# Tuning a minibinder against a plasmid pRiA4b Orf3-like protein

The target is a bacterial plasmid pRiA4b Orf3-like domain-containing protein.

Target sequence: MTDKTNEMVYQLKVTLRDSEPPIWRRFIVPGNVTLHQLHMILQFVMGWTNSHLYRFDIGDTEYSIPDPIEDDFNELHFIDSRRNRLNKVVHNERSQFIYEYDFGDGWEHDILVEKIFPPDPVRVYPVCLAGKRACPPEDCGGIWGYNSLLEIISDPEHEEYDSMMEWLGGVFDPDGFDVNQINRSLWKYRK

Starting binder sequence: MEEELFRSMLNINHQSVYGIVDRVKERYGLSDEEARALIKVLIIHRLAVKRAERTGNVDLLIRVLEKLAKKYPNFKKVLERIIKYVKENR

Co-folded model of the target and the binder:
């Protein structure tokens, strides 16, 4: 009989690299999630749409899934994130690792392991606890494109303001964050 | 186009052009198909550079660049310049 029924949960803080003010989330996941499952949880907690490839950079090892179309990507020999669990590759509180989503826009995220502890038997995991600011829109050109977007939408007299607002589909609140909506999405994912 | 692209690839931390086909087309004077191919080259190159920086495995970076040069002949000259630069600055 193994002790796997007592596996820990991980409290993580994800911060979008180079965001200023920081765009971040704090959330708890079971330690036994695969790295691919962690990718899916990160999509929900950040607000991404799972439209692009990703990688984790943990220690000296990079994890991803194979691209079914692009042979050149597979020549980099990523370790399969579907076959590697968080608690097997990250062991300690205060460990940091990198999650990159969308290799074209280059959205790097710093992930900090804040706590590793026994699950609360009455709580459902994964769960988002806190965060700040809205996720950047998909395909806006990475952090530099996003900073340009923010400058444009802050000035209604900017020559690109109308076209940018149309591209955004109307109102975009850079400071928007709704932990309850995130948790409803995580709950649906679990099912 | 070659000189501007070469300098852009040496400055791997310049990331804002990648992933936007229309910007790549305009910046380098490319067709839609050429721009999409270049975006793939730029992404794979960047990933290989990040791997080499983390692990010290410069030989993998060179091998990846050589495969890209063979697969994407429109960018072969620039890729061979990058390979030469990498070999000289190991």
């Amino acid at each position: 009989m193994t002790d796997k029924t007592n596996e820990m949960v991980y409290q993580l803080k994800v911060t979008l690299r180079d965001s200023e003010p920081p765009i971040w989330r704090r959330f708890i996941v079971p330690g036994n999630v695969t790295l691919h499952q962690l990718h899916m949880i990160l999509q929900f907690v950040m607000g991404w749409t799972n439209s692009h490839l990703y990688r984790f950079d943990i220690g000296d090892t990079e994890y991803s899934i194979p691209d079914p179309i692009e042979d050149d990507f597979n020549e980099l020999h990523f370790i399969d994130s579907r076959r590697n669990r968080l608690n097997k590759v990250v062991h300690n509180e205060r460990s940091q690792f990198i999650y990159e989503y969308d290799f074209g826009d280059g959205w790097e995220h710093d992930i900090l392991v804040e706590k590793i502890f026994p699950p609360d038997p009455v709580r459902v995991y994964p769960v988002c606890l806190a965060g700040k600011r809205a996720c950047p829109p998909e395909d806006c050109g990475g952090i530099w494109g996003y900073n340009s977007l923010l400058e444009i939408i802050s000035d209604p007299e900017h020559e690109e303001y109308d076209s940018m607002m149309e591209w955004l589909g109307g109102v975009f609140d850079p400071d928007g964050f709704d932990v309850n909506q995130i948790n409803r999405s995580l709950w649906k994912y679990r099912k | 186009m070659e000189e501007e692209l070469f300098r852009s690839m040496l400055n791997i931390n310049h990331q804002s052009v990648y992933g936007i086909v229309d910007r790549v087309k305009e910046r380098y004077g490319l067709s839609d198909e050429e721009a999409r191919a270049l975006i793939k080259v730029l992404i794979i190159h960047r990933l290989a550079v990040k791997r080499a920086e983390r692990t010290g495995n410069v030989d993998l970076l060179i091998r990846v660049l050589e495969k890209l040069a063979k697969k994407y002949p429109n960018f072969k000259k620039v890729l061979e310049r990058i390979i030469k630069y990498v070999k000289e600055n190991r």

Every structure and binding change described here is a computational prediction, not an experimental observation.

## 1. Ala48Gln

Is Ala48Gln, in the binder's third helix, beneficial, detrimental or neutral?

Result: Detrimental, with a large drop in predicted binding.

In the starting design, Ala48 only grazes the target's Leu76. With glutamine, the model finds no convincing way to seat the binder. Alanine is small and favors helices, so a longer, polar side chain may crowd the interface or disturb the binder's own packing. The starting sequence remains the working design.

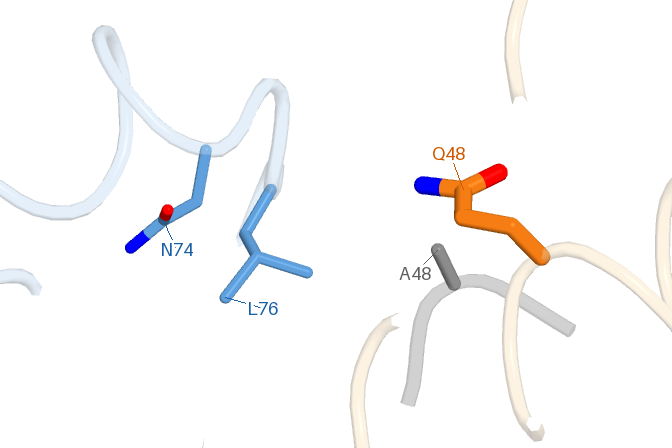
Ala48Gln near the target's Asn74 and Leu76, with the old side chain in gray, the new one in orange and target residues in blue. Here and below, any dashes link polar atoms that lie close in one sampled model; the discussion ignores those that don't recur across predictions.

## 2. Lys50Tyr

Does Lys50Tyr, in the same helix, leave the binder better or worse off?

Result: Far worse, by prediction.

Lys50 forms a salt bridge with the target's Glu108, although it also lies near the like-charged Arg55. Tyrosine removes both the attraction and the repulsion, and no reliable pose emerges. The positive charge seems worth more than it costs, though the bulky ring may also fit badly. Lysine stays.

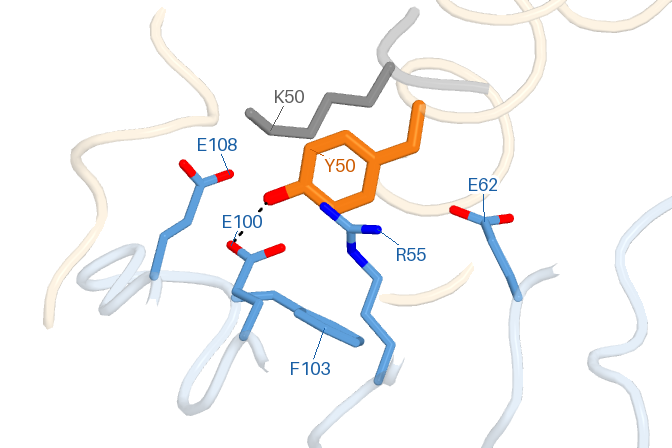
Lys50Tyr beside the target's Arg55, Glu100 and Glu108.

## 3. Arg54Glu

Would Arg54Glu, one turn further along, hurt how the binder sticks?

Result: Yes, it is predicted to hurt badly.

Arg54 lies against the target's Asp57 and Asp60 and makes a salt bridge with Asp57. Glutamate reverses the charge facing this acidic patch, and the binding position becomes uncertain. Attraction has probably turned into repulsion. The edit is dropped.

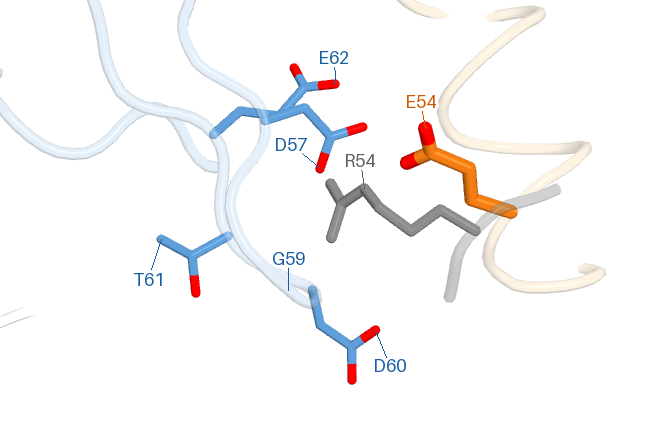
Arg54Glu with the target's Asp57, Asp60 and Glu62.

## 4. Leu60Arg

Does Leu60Arg, in the fourth helix, make a stronger binder, a weaker one or no change?

Result: A much stronger binder, according to the model.

Leu60 only brushes the target's Glu75, and arginine lightly touches Glu75, Leu76 and His77. The clearer changes come elsewhere. The binder's Ser16 gains hydrogen bonds to the target's Asp105 and Gly104 backbone and rests against Gly141, while the binder's Leu47 loses contact with the target's Phe73.

Arginine's faint contacts do not explain so large a gain. Extra positive charge near an acidic surface may help the whole binder settle. This variant becomes the working design.

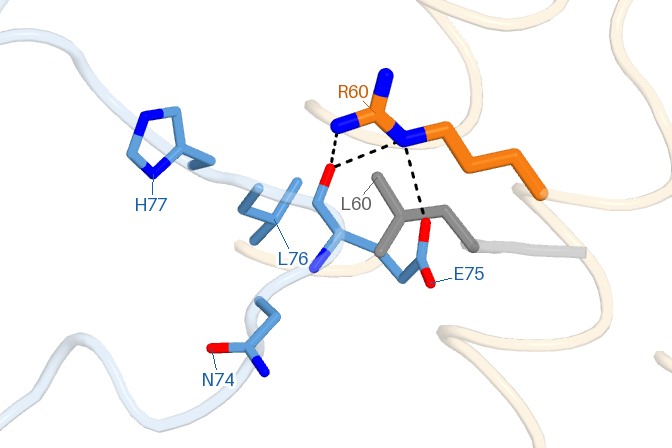
Leu60Arg near the target's Glu75, Leu76 and His77.

## 5. Lys40Phe

Would you expect Lys40Phe, in the third helix, to loosen the binder's hold?

Result: No, the predicted hold is about the same.

Lys40 pairs with the target's Glu70. Phenylalanine gives up that salt bridge and lies against the target's Ile69 and Phe73 instead. The new hydrophobic contact plausibly offsets the lost charge pair. With no clear gain, the working design keeps lysine.

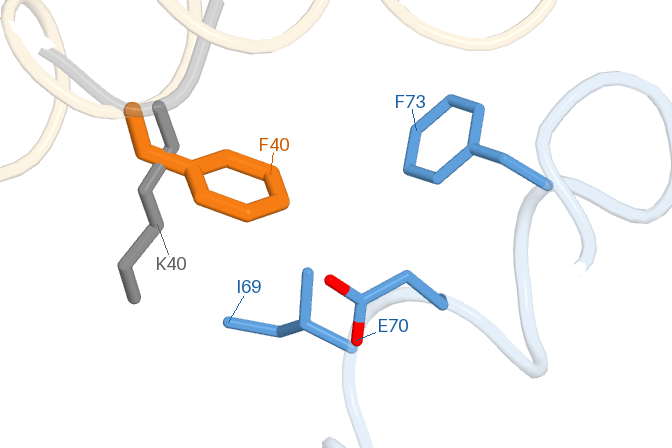
Lys40Phe with the target's Ile69, Glu70 and Phe73.

## 6. Arg63Pro

Should Arg63Pro, in the fourth helix, be avoided?

Result: Not necessarily; its predicted effect is neutral.

Arg63 has no lasting contact with the target, and proline just skims the target's Glu75, so little is at stake at the interface. Proline often disrupts helices, which makes this tolerance worth treating cautiously. The edit is not kept.

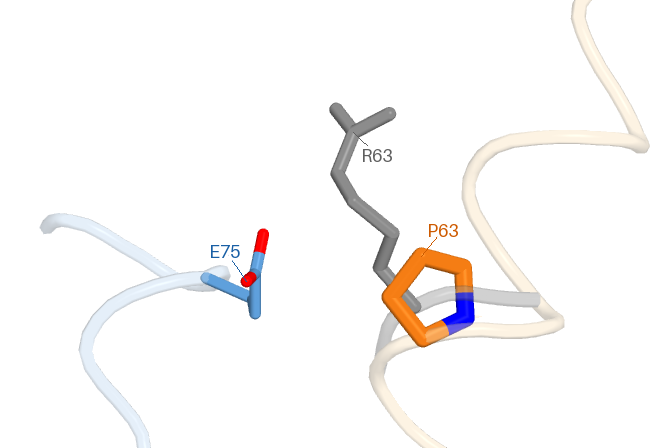
Arg63Pro near the target's Glu75.

## 7. Leu68Phe

Which label fits Leu68Phe, also in the fourth helix: beneficial, detrimental or neutral?

Result: Neutral, as modelled.

Leu68 makes no consistent contact with the target, whereas the larger phenylalanine reaches the target's Asp72. The binder's Arg54 also gains packing and a hydrogen bond at the target's Asp60, the latter to its backbone. Added contacts evidently need not improve a design. The edit preserves hydrophobic character but brings no advantage, so leucine remains.

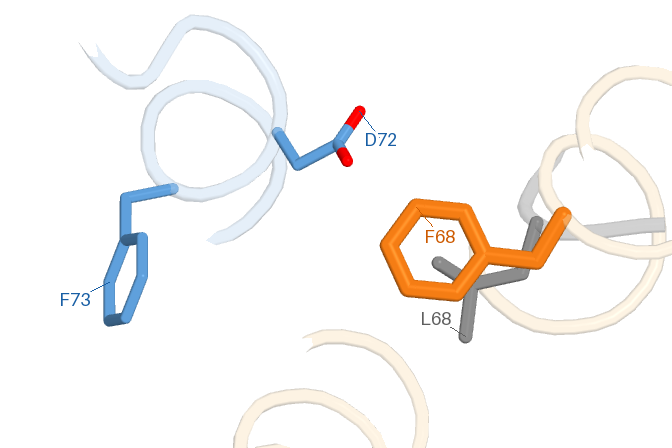
Leu68Phe beside the target's Asp72 and Phe73.

## 8. Leu68Arg

Does Leu68Arg bind better or worse than the working design?

Result: Much worse, the model predicts.

The variant has no dependable pose, even though the leucine it replaces has no regular partner on the target. Contacts therefore cannot explain the loss. Since leucine and phenylalanine both serve, this position may need a hydrophobic side chain to support the binder's fold. The edit is discarded.

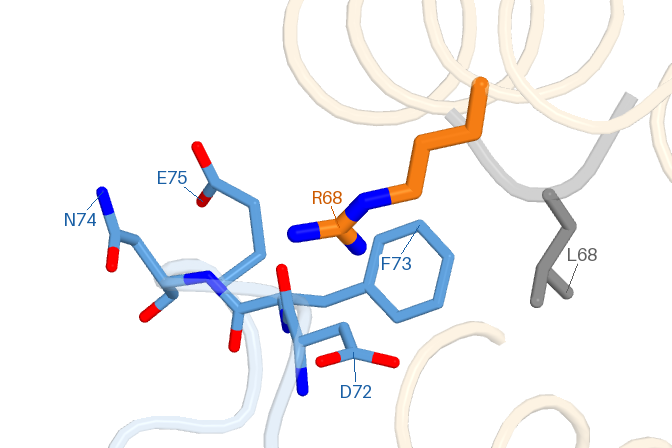
Leu68Arg, laid onto the earlier design's pose, near the target's Asp72, Phe73 and Glu75.

## 9. Lys40Arg

Would Lys40Arg hurt the binder's grip?

Result: No, it is expected to have no real effect.

Where lysine pairs with the target's Glu70, arginine leans on the target's Asp72 and forms a salt bridge there. One acidic partner replaces another. Together with the phenylalanine variant, this suggests that position 40 has several comparable ways to meet the same target loop. The working design is unchanged.

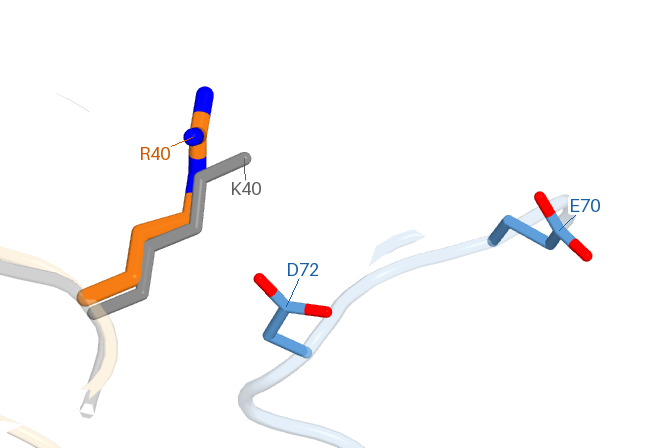
Lys40Arg with the target's Glu70 and Asp72.

## 10. Ile82Leu

Where does Ile82Leu, in the fifth helix, belong: stronger binder, weaker binder or no change?

Result: No change in predicted binding.

Neither side chain keeps in touch with the target, and the two are alike in size and hydrophobicity. Elsewhere, the binder's Lys50 loses a salt bridge that it makes with the target's Glu100 in the working design, without evident cost. Isoleucine is retained.

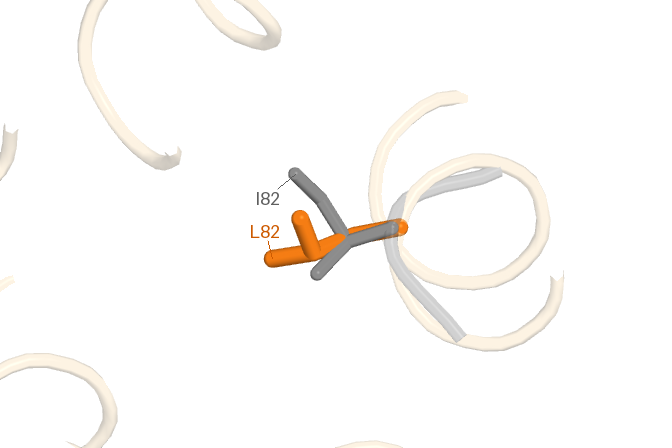
Ile82Leu, with no target residue close enough to be drawn.

## 11. Arg63Lys

Would you expect Arg63Lys to weaken the hold on the target?

Result: No, the computed hold is essentially unchanged.

Lysine preserves the charge and, like arginine, finds no stable partner on the target. The binder's Leu47 regains contact with the target's Phe73, to no clear benefit. With both proline and lysine tolerated, position 63 appears to contribute little. Arg63 stays.

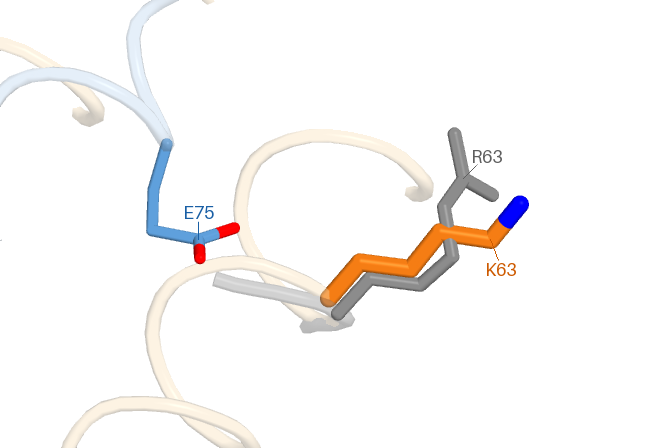
Arg63Lys near the target's Glu75.

## 12. Lys50Arg

Is Lys50Arg an edit to avoid?

Result: No, it boosts predicted binding.

In the working design, Lys50 bridges to the target's Glu100 and Glu108 while sitting close to the positive Arg55. Arginine keeps both salt bridges, packs against both glutamates and the target's Gly106, and hydrogen-bonds to the Gly106 backbone. Its broad, flat guanidinium group offers more hydrogen-bond donors than lysine's tip, which probably lets it engage all these partners at once.

Neighboring contacts shift too. The backbone of the binder's Leu47 gains a hydrogen bond to the target's Arg55. The binder's Arg51 adds a salt bridge with the target's Asp57 and contact with Asp60, while the binder's Arg54 loses a salt bridge to Asp60. The working design now carries both Leu60Arg and Lys50Arg.

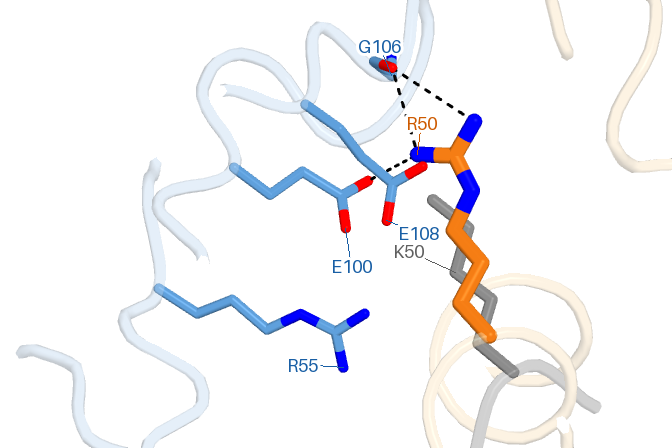
Lys50Arg among the target's Arg55, Glu100, Gly106 and Glu108.

## 13. Arg50His

Would you call Arg50His beneficial, detrimental or neutral?

Result: Strongly detrimental to predicted binding.

Histidine trades arginine's links with the target's Glu100, Gly106 and Glu108 for a hydrogen bond to the target's Arg55. The binder's Ser16, Lys40 and Leu47 also lose contacts, with Gly104, Asp72 and Arg55 respectively. A salt bridge gained between the binder's Lys67 and the target's Glu75 does not compensate.

Histidine is shorter and mostly uncharged at neutral pH. Taken with tyrosine, it suggests that this site needs a long, positive side chain. Arg50 is kept.

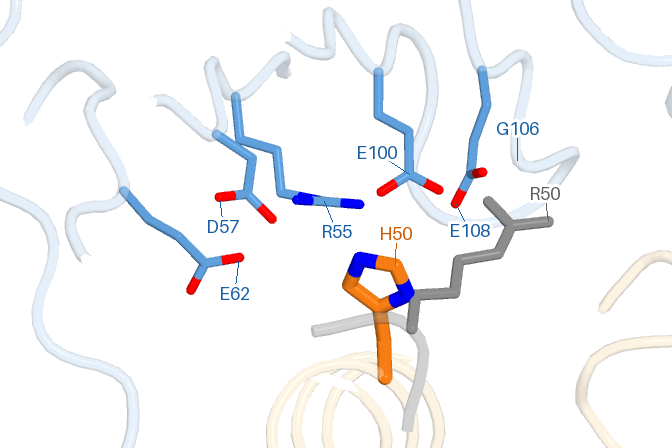
Arg50His with the target's Arg55, Glu100, Gly106 and Glu108.

## 14. Lys67Thr

Does Lys67Thr, in the fourth helix, leave binding better or worse?

Result: Neither; predicted binding looks about equal.

In the working design, Lys67 rests against the target's Glu75 without forming a salt bridge. The shorter, neutral threonine maintains that contact, so charge seems dispensable here. The edit is not carried forward.

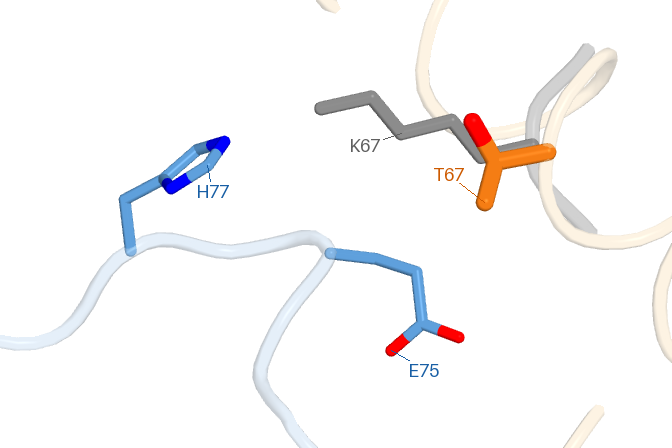
Lys67Thr beside the target's Glu75 and His77.

## 15. Leu47Lys

Would Leu47Lys, in the third helix, hurt how the binder sticks?

Result: Yes, predicted binding falls sharply.

Leu47 nestles among the target's Phe73, Leu76, Phe103 and Arg55, and its backbone hydrogen-bonds to Arg55. With lysine, the model can no longer place the binder with confidence. The edit would likely bury a charge in a largely hydrophobic patch, next to another positive residue. Leucine stays.

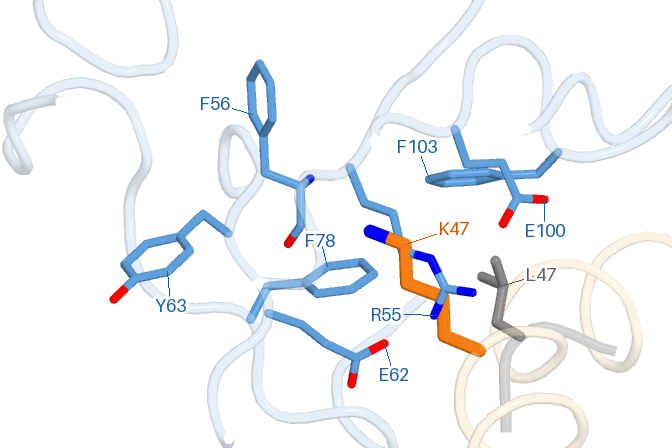
Leu47Lys, laid onto the earlier design's pose, near the target's Arg55, Glu62 and Phe103.

## What this target wants from a binder

The best design is variant 12, which combines Leu60Arg and Lys50Arg. It is predicted to bind far better than the start, with a confidently modelled interface.

Final binder sequence: MEEELFRSMLNINHQSVYGIVDRVKERYGLSDEEARALIKVLIIHRLAVRRAERTGNVDRLIRVLEKLAKKYPNFKKVLERIIKYVKENR

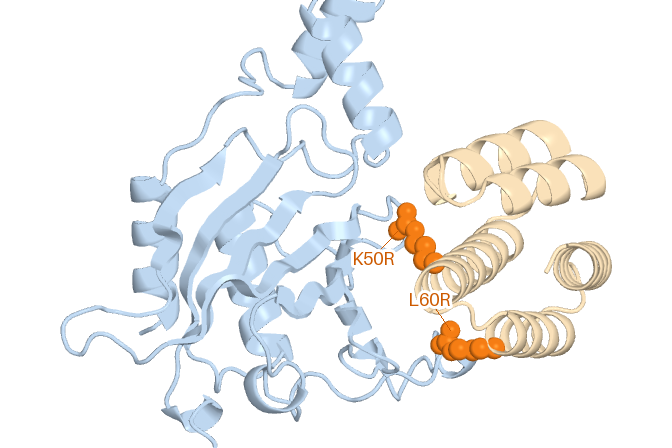
The final complex, with the target in pale blue, the binder in pale orange and the edited side chains, Arg50 and Arg60, as orange spheres.

The predictions favor a hydrophobic center bordered by positive charges. The binder's third helix supplies the center, where Ile43, Ile44 and Leu47 together cover the target's Phe73, Leu76 and Phe103. The binder's Val64 adds contact with Leu76, and its Ser16, Val17 and Tyr18 hydrogen-bond to the target's Asp102 to Asp105 stretch. Of these binder residues, only Leu47 is tested by an edit.

Around the center, long positive side chains suit the target's acidic residues. At binder position 50, arginine is preferred to lysine for engaging Glu100, Gly106 and Glu108. The binder's Arg51 and Arg54 pair with the target's Asp57. In the final model, the binder's Arg60 forms a salt bridge with the target's Glu62 and a hydrogen bond to the Leu76 backbone. Binder positions 40, 63, 67 and 82 tolerate the substitutions tried.

The predictions argue against tyrosine or histidine at binder position 50, a negative charge at 54, and glutamine in place of the small Ala48. Positive charge is not welcome everywhere, either: the model favors keeping positions 47 and 68 hydrophobic.